Target, a transposase (possibly a single domain of it): MSAPIVVHHSAPTGGRVVTINGEMVGLVHDDHGLIELLRRAGVYDAEHCLDDPHWIEWHGGPAHRYEAA

Starting antibody Fv, with VH and VL each numbered sequentially: VH: EVQLQQSGAELVKPGASVKLSCTASGFTFTDQSVHWVKQRPEQGLEWIGRIIPSTGTTRYDPKFQGKATITADTSSNSAYLQVSSLTSEDTAVYYCARLDEETGMLAYWGQGTSVTVSS VL: DIQMTQTTSSLSASLGDRVTISCRASQDDLEVQNWYQQKPDGTVKLLIYYIAELQSGVPSRFSGSGSGTDYSLTISNLEQEDVATYFCQQVFLFTRTFGGGTKLEIK

This is the structural model for those sequences.
């Protein structure tokens, strides 16, 4: 099963789009933005999700990196 | 290949309700959300809400909470929008659209259903 | 709580022109910005997503740009088929907000 949170490949202008269960929640430019977005979306304990592959997948680039590809 | 077919135009009286349908062909409604969008004459697009057909889970824009009800029937591969307590402000074209799960965007749109509220 | 403003509601241009349509968000915060085209017959298509990504099947004369609160759609080498109304959209926390639209006509 794929993780519920997906951080997609970098947008052409930088940053990464985030989906939860396939639905878009926002665009983030760093881990702080990602944690804030997930908290606003109702993800409990968002800080600890970032490296848990049961919760989050990083597509098209390494985790924690947000620069344009 | 992928199509969303919407029900035909409606002429309805104030105070009534209308139920619009959106039926998929070329794919099955399952986990991808189905969205509804309103466009009043000479106006912009307004997102109403969406349903996830497999779970029946909905979200609505607050201005449509209580006005619109979105349902789905996976056995008929259909989603529905009911608009209640109709007024002239509800005269609009209503679109259904399907989310592309890869991008999170409304990539597939129905042709729209015109609803006219008139006495 | 985001409002999207397209201050130009109608725009006339000539074939071959370069046209820019502007969109402004009321607040800058983690939003994803997109563009949609609505043809005169009512047909709606996604054109641009993630600010500047071209949807499959969209001609390369369309491009998107912007950051923060200011976004634009550019059509280079305007063609007759580009007669349409163009809507910007932002997505945040599962909610989608459209701009008021810019109607493009050919002189």
């Amino acid at each position: 099963m794929s993780a519920p949170i997906v951080v997609h490949h970098s947008a052409p202008t930088g940053g990464r789009v985030v989906t939860i269960n396939g639905e878009m929640v926002g665009l983030v430019h760093d881990d702080h933005g990602l944690i804030e977005l997930l908290r606003r979306a109702g993800v409990y304990d968002a800080e600890h999700c970032l490296d848990d592959p049961h919760w989050i997948e990083w597509h098209g680039g390494p985790a924690h990196r947000y620069e344009a590809a | 290949e992928v199509q969303l077919q919407q029900s035909g135009a409606e002429l309805v009286k104030p105070g009534a309700s209308v139920k619009l349908s959106c039926t998929a062909s070329g794919f099955t409604f399952t986990d991808q959300s189905v969205h509804w969008v309103k466009q009043r004459p000479e106006q912009g697009l307004e997102w109403i809400g969406r349903i996830i057909p497999s779970t029946g889970t909905t979200r609505y824009d607050p201005k449509f909470q209580g006005k619109a009800t979105i349902t789905a029937d996976t056995s008929s591969n259909s989603a529905y929008l009911q608009v209640s307590s109709l007024t002239s402000e509800d005269t609009a074209v209503y679109y259904c659209a399907r989310l592309d799960e890869e991008t999170g965007m409304l990539a597939y749109w129905g042709q729209g259903t015109s609803v006219t509220v008139s006495s | 709580d985001i409002q999207m403003t397209q201050t130009t509601s109608s725009l006339s241009a000539s074939l071959g022109d370069r046209v820019t349509i502007s969109c402004r968000a009321s607040q800058d915060d983690l939003e994803v910005q997109n563009w949609y085209q609505q043809k005169p017959d009512g047909t709606v298509k996604l054109l641009i997503y993630y600010i500047a990504e071209l949807q499959s099947g969209v001609p390369s004369r369309f491009s998107g740009s912007g950051s923060g609160t200011d976004y634009s759609l550019t059509i280079s080498n305007l063609e007759q088929e580009d007669v349409a109304t163009y809507f910007c959209q932002q997505v945040f926390l599962f909610t989608r907000t459209f701009g008021g639209g810019t109607k493009l006509e050919i002189k």

All structures here are computed, and the effect of each mutation is inferred from how a structure prediction rates the interface, not from measurement.

Trial 1 makes VL L30G in CDR-L1. The leucine forms a backbone hydrogen bond with L27 on a target strand and rests its side chain against L37 in a target helix. The mutant ranks better and becomes the parent. G30 keeps the bond to L27, and the backbone of VH E102 gains one to target H8. The useful contact here appears to be the main-chain one, which a flexible glycine may make more easily.

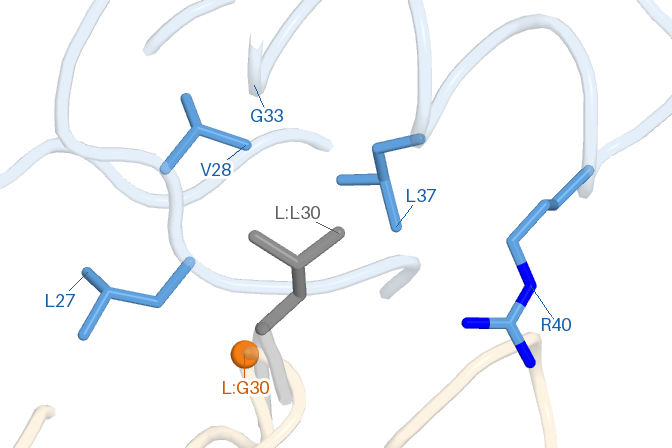
VL L30G near target L27, L37 and R40, with the old side chain in gray, the new in orange and target residues in blue. These views use one predicted model apiece and draw its polar contacts as dashes; the text goes by what most predictions agree on, which may be fewer bonds.

Trial 2 tests VL Y50L in CDR-L2, where the tyrosine lies against target H9 and V17. It ranks far worse than the parent. Leucine retains only V17. VL R96 gains polar contacts with target E23 and M24, but losses include the VL F92 contact with target L37 and the backbone bond between VL F94 and target M24. A shorter, branched side chain probably cannot span loop and strand as tyrosine does.

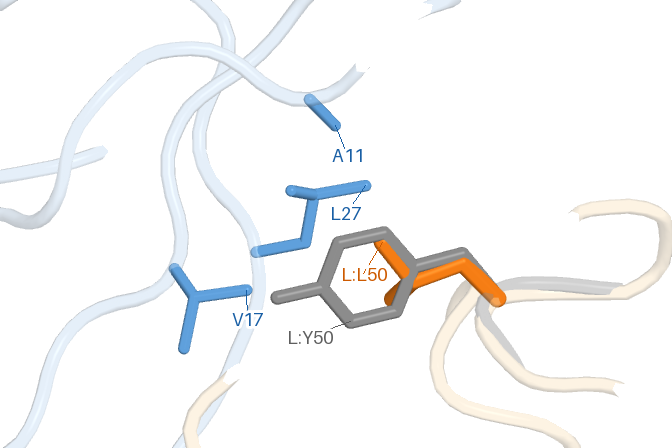
VL Y50L with target A11, V17 and L27, the old binder superposed on the new pose.

In trial 3, VL F92V replaces a CDR-L3 ring that leans on target helix residues L37 and R40. The result ranks far worse. Valine only grazes V25 and R40, and although VL L93 picks up L37, VL G30 loses its bond to target L27 and VL V32 leaves target V17. Valine seems too short to brace the loop against the helix.

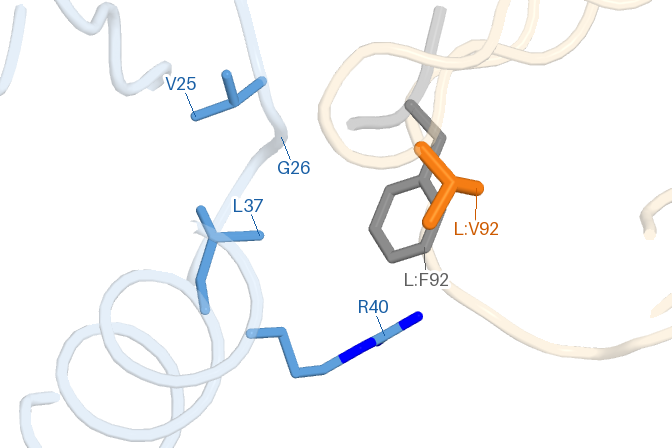
VL F92V beside target V25, G26, L37 and R40.

Trial 4 combines VH R50Y in CDR-H2 with VH E102S and G104Q in CDR-H3. In the parent, R50 forms a salt bridge with target E23, E102 bonds to target H8, and G104 lightly touches target G22 and M24. Together they rank far worse. Y50 still contacts E23 but has no charge to pair with it, S102 only brushes H9, and Q104 settles against H8. Several VL contacts also go, including the G30 backbone bond. Losing the salt bridge is a plausible cause, though no mutation is isolated.

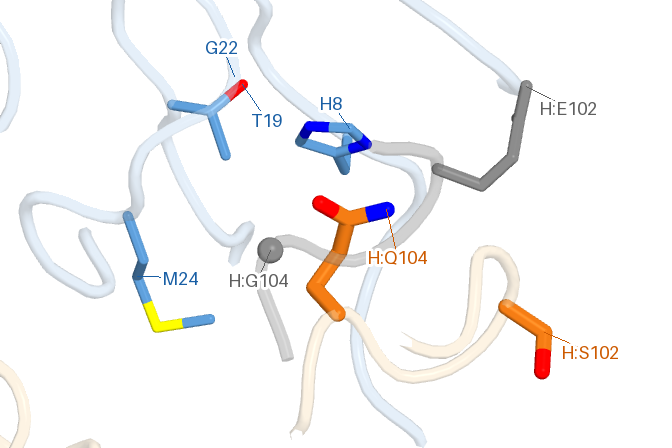
VH G104Q and E102S with target H8, T19, G22 and M24.

Trial 5 introduces VH R50K, VL F92V and VL F94V. R50 pairs with target E23 and F92 contacts target L37 and R40, while F94 sits among target I20, E23, V25 and A41 and bonds to the M24 backbone. This variant ranks far worse, and the model cannot place it reliably. Lysine preserves the charge, but shrinking both rings probably removes much of the buried nonpolar surface. F92V is already costly alone, so the effects of the others remain unknown.

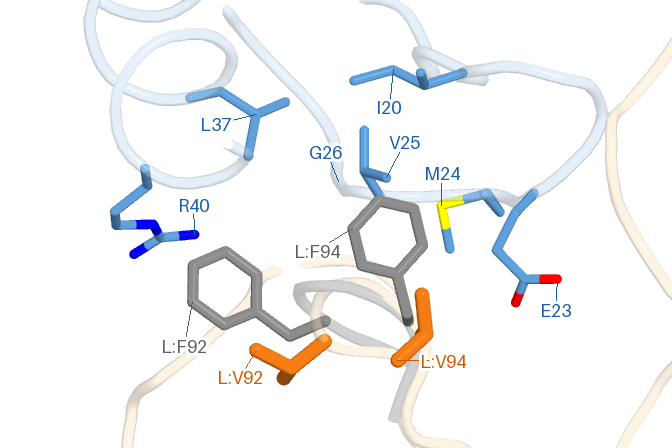
VL F94V and F92V with target I20, E23, M24, V25, G26, L37 and R40.

Trial 6 makes VL G30E, F92L and L93G. G30 and L93 form backbone bonds with target L27 and V25, respectively, and the F92 and L93 side chains cover target L37, R40 and A41. The combination ranks far worse, with no dependable binding mode to inspect. Less hydrophobic cover for the helix, a looser CDR-L3 and a charge at position 30 could each contribute.

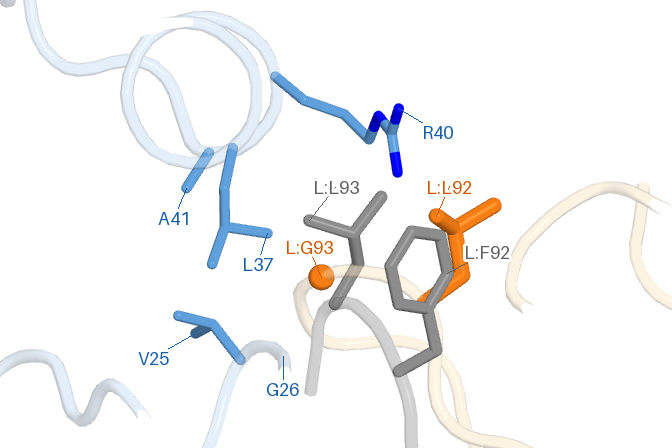
VL L93G and F92L near target V25, G26, L37, R40 and A41.

Trial 7 is VL A52V, at a CDR-L2 alanine that touches P12 in a target loop. Valine ranks worse. It still meets P12, while the bond from VH E102 to target H8 disappears. The branched side chain may nudge this loop, suggesting that there is little spare room.

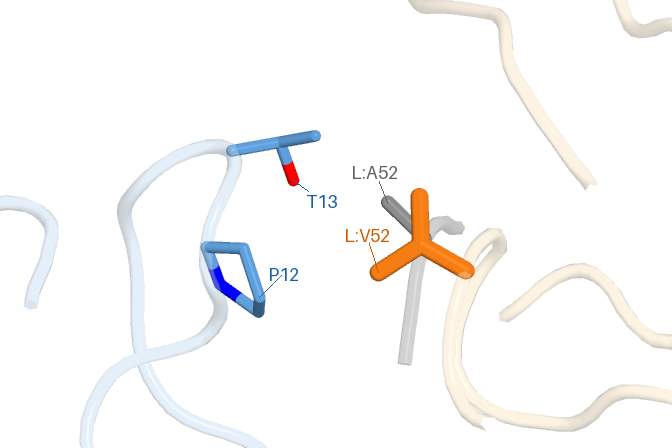
VL A52V next to target P12 and T13.

Trial 8 joins VH M105V in CDR-H3 with VL D29L in CDR-L1 and VL F92V. In the parent, M105 and D29 are in only marginal contact with target M24 and R40, respectively, and F92 lies on target L37 and R40. The variant ranks worse. V105 remains marginal, the L29 backbone bonds to R40, and V92 again falls short of L37. The drop is smaller than with F92V alone, so one or both of the other mutations may partly compensate.

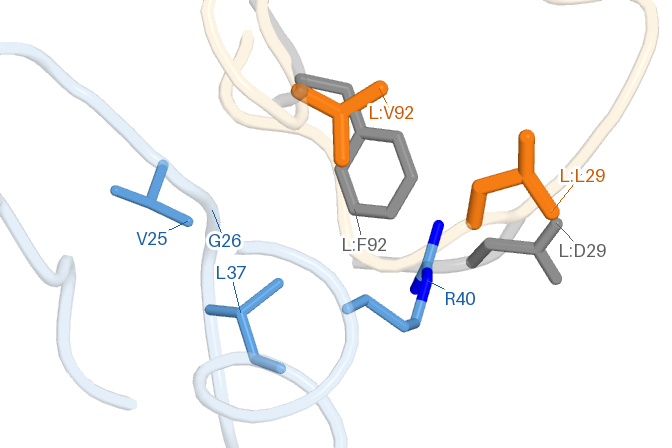
VL F92V and D29L with target V25, G26, L37 and R40.

In trial 9, VL V91Q changes a CDR-L3 valine that sits against target M24. Glutamine ranks far worse and leaves the predicted placement uncertain. A longer, polar side chain probably fits poorly beside the methionine, where its amide could be buried without a hydrogen-bond partner.

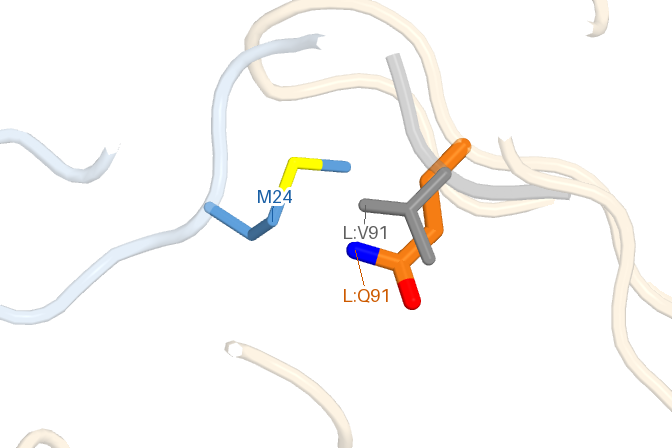
VL V91Q beside target M24.

Trial 10, VL Y50F, removes just the hydroxyl from the tyrosine that contacts target H9 and V17. The mutant ranks far worse. The binder shifts, bringing F50 against target V17 and L27 and away from H9. VH R59 gains a salt bridge with target E23, but the VL G30 backbone bond and the VL V32 contact with V17 are lost. Since neither leucine nor phenylalanine substitutes, the hydroxyl may help position the ring near the target's histidine loop, although no specific hydrogen bond from it is evident.

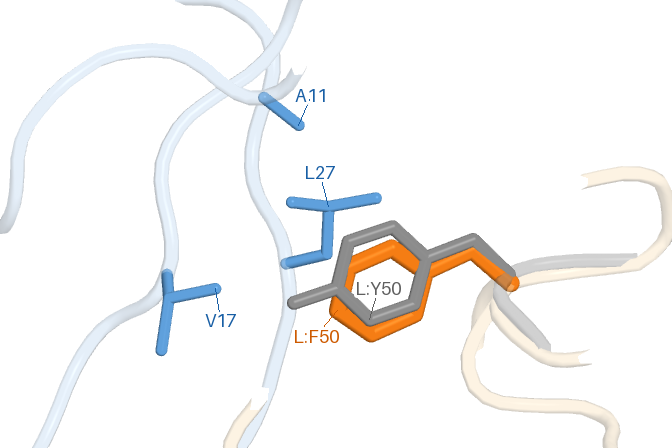
VL Y50F with target A11, V17 and L27, the old binder overlaid on the new pose.

Trial 11 makes VL R96F in CDR-L3, where the arginine has no persistent contact with the target. This design ranks better and is the new parent. F96 has no persistent contact either, and the bond from VH E102 to target H8 is lost, so the contacts do not explain the gain. An uncharged ring may better support the neighboring hydrophobic residues.

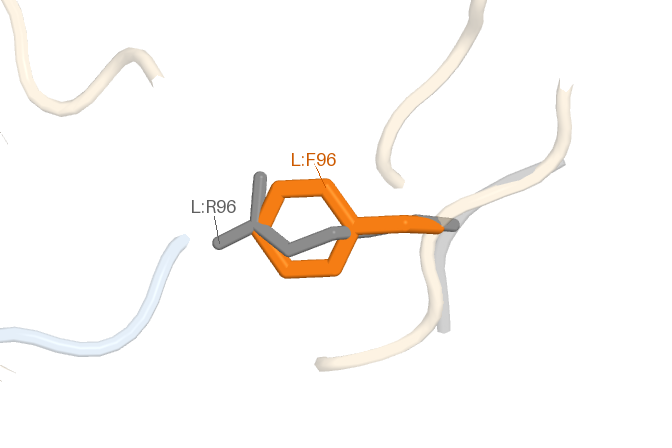
Close-up of VL R96F, with no target residue near enough to draw.

Trial 12 brings together VH V34I in CDR-H1, VH T103N in CDR-H3 and VL Q55D in CDR-L2. Of the original residues, only T103 reaches the target, brushing M24. The ranking is about the same, and the parent is kept. N103 touches M24 just as lightly, while I34 and D55 stay clear, as might be expected of peripheral positions.

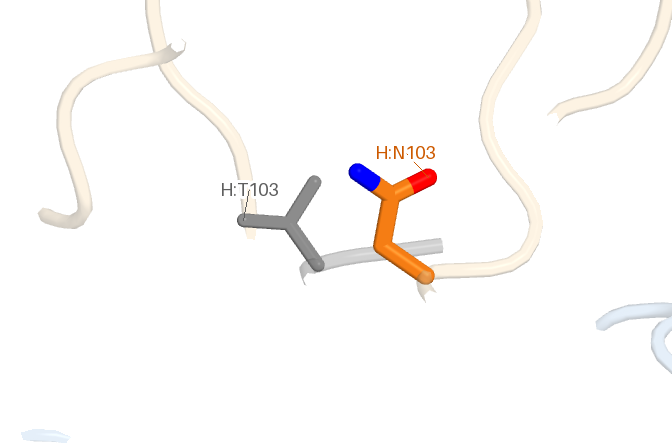
Close-up of VH T103N, with no target residue in drawing range.

Trial 13 tests VL D29S, G30L and Y50F. In the current parent, D29 forms a salt bridge with target R40, G30 bonds to the target L27 backbone, and Y50 contacts target A11 and V17. The set ranks far worse, and no trustworthy complex emerges. It removes a charge pair, reverses trial 1 and repeats the mutation of trial 10. The latter two are each unfavorable in earlier backgrounds, so little can be concluded about D29S.

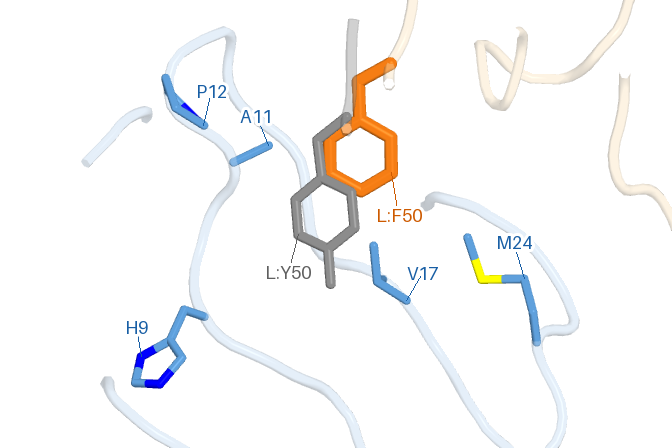
VL Y50F with target H9, A11, P12, V17 and M24.

Trial 14 takes VH T103N alone, replacing the threonine that grazes target M24. It ranks about level with the parent and is not carried forward. Asparagine makes the same faint contact, so either small polar residue seems acceptable here.

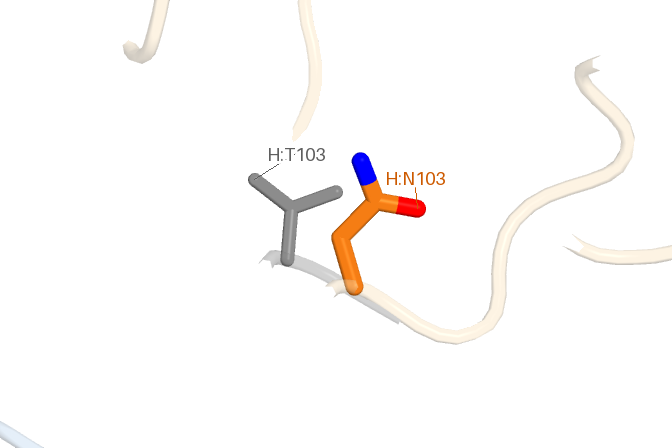
VH T103N, shown without target residues because none is close enough.

Trial 15 combines VH L99P and M105V in CDR-H3 with VL E31G in CDR-L1. L99 skims target G22, M105 rests on target M24, and E31 has no consistent target contact. The variant ranks better, and all three mutations are kept. P99 no longer reaches the target, V105 stays on M24, and G31 lightly touches target L27 as VL V32 lets go of it. VL Y50 gains target H8, and VL F96 now meets M24. Proline may stiffen CDR-H3 and glycine relax CDR-L1, letting the binder close around M24, but their separate contributions are unresolved.

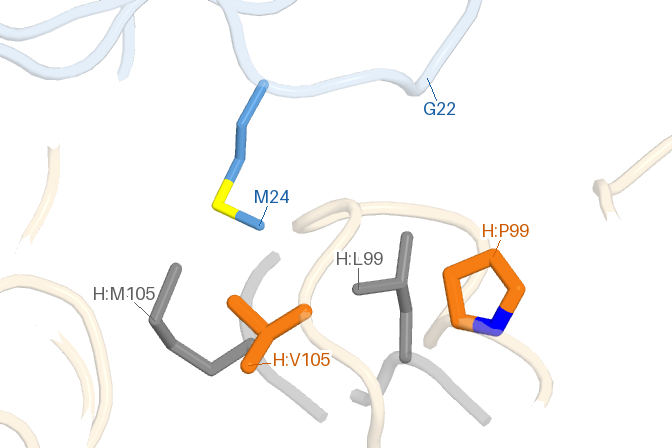
VH M105V and L99P near target G22 and M24.

The trial 15 design is the best overall and ranks far better than the start, with a confidently predicted interface. It carries VH L99P and M105V together with VL L30G, E31G and R96F.

Final sequence: VH: EVQLQQSGAELVKPGASVKLSCTASGFTFTDQSVHWVKQRPEQGLEWIGRIIPSTGTTRYDPKFQGKATITADTSSNSAYLQVSSLTSEDTAVYYCARPDEETGVLAYWGQGTSVTVSS VL: DIQMTQTTSSLSASLGDRVTISCRASQDDGGVQNWYQQKPDGTVKLLIYYIAELQSGVPSRFSGSGSGTDYSLTISNLEQEDVATYFCQQVFLFTFTFGGGTKLEIK

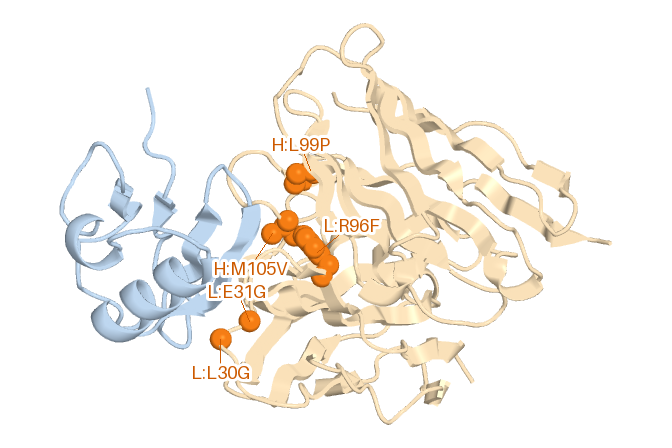
The final complex, with the target in pale blue, the binder in pale orange and side chains that differ from the start as orange spheres.

The predictions favor a binder that follows the target strand from M24 to L27 with backbone hydrogen bonds, supplied here by VL F94, L93 and G30, and surrounds M24 with uncharged, largely nonpolar side chains from VL V32, Y50, V91 and F96 and VH V105. Glycine is preferred to leucine at VL 30. The target helix at L37, R40 and A41 is covered by large hydrophobic residues, most clearly VL F92, alongside L93 and F94. Toward target H8, V17 and P12, the predictions favor tyrosine at VL 50 and the small alanine at VL 52. VH R50 supplies a positive charge for target E23, although it and VL L93 and F94 are changed only in combinations.

The changes to avoid, on this computed evidence, are shrinking VL F92, putting a long polar residue at VL 91, replacing VL Y50 even with phenylalanine, and adding bulk at VL 52. Peripheral positions such as VH 103 appear tolerant, and the bond from VH E102 to target H8 appears dispensable.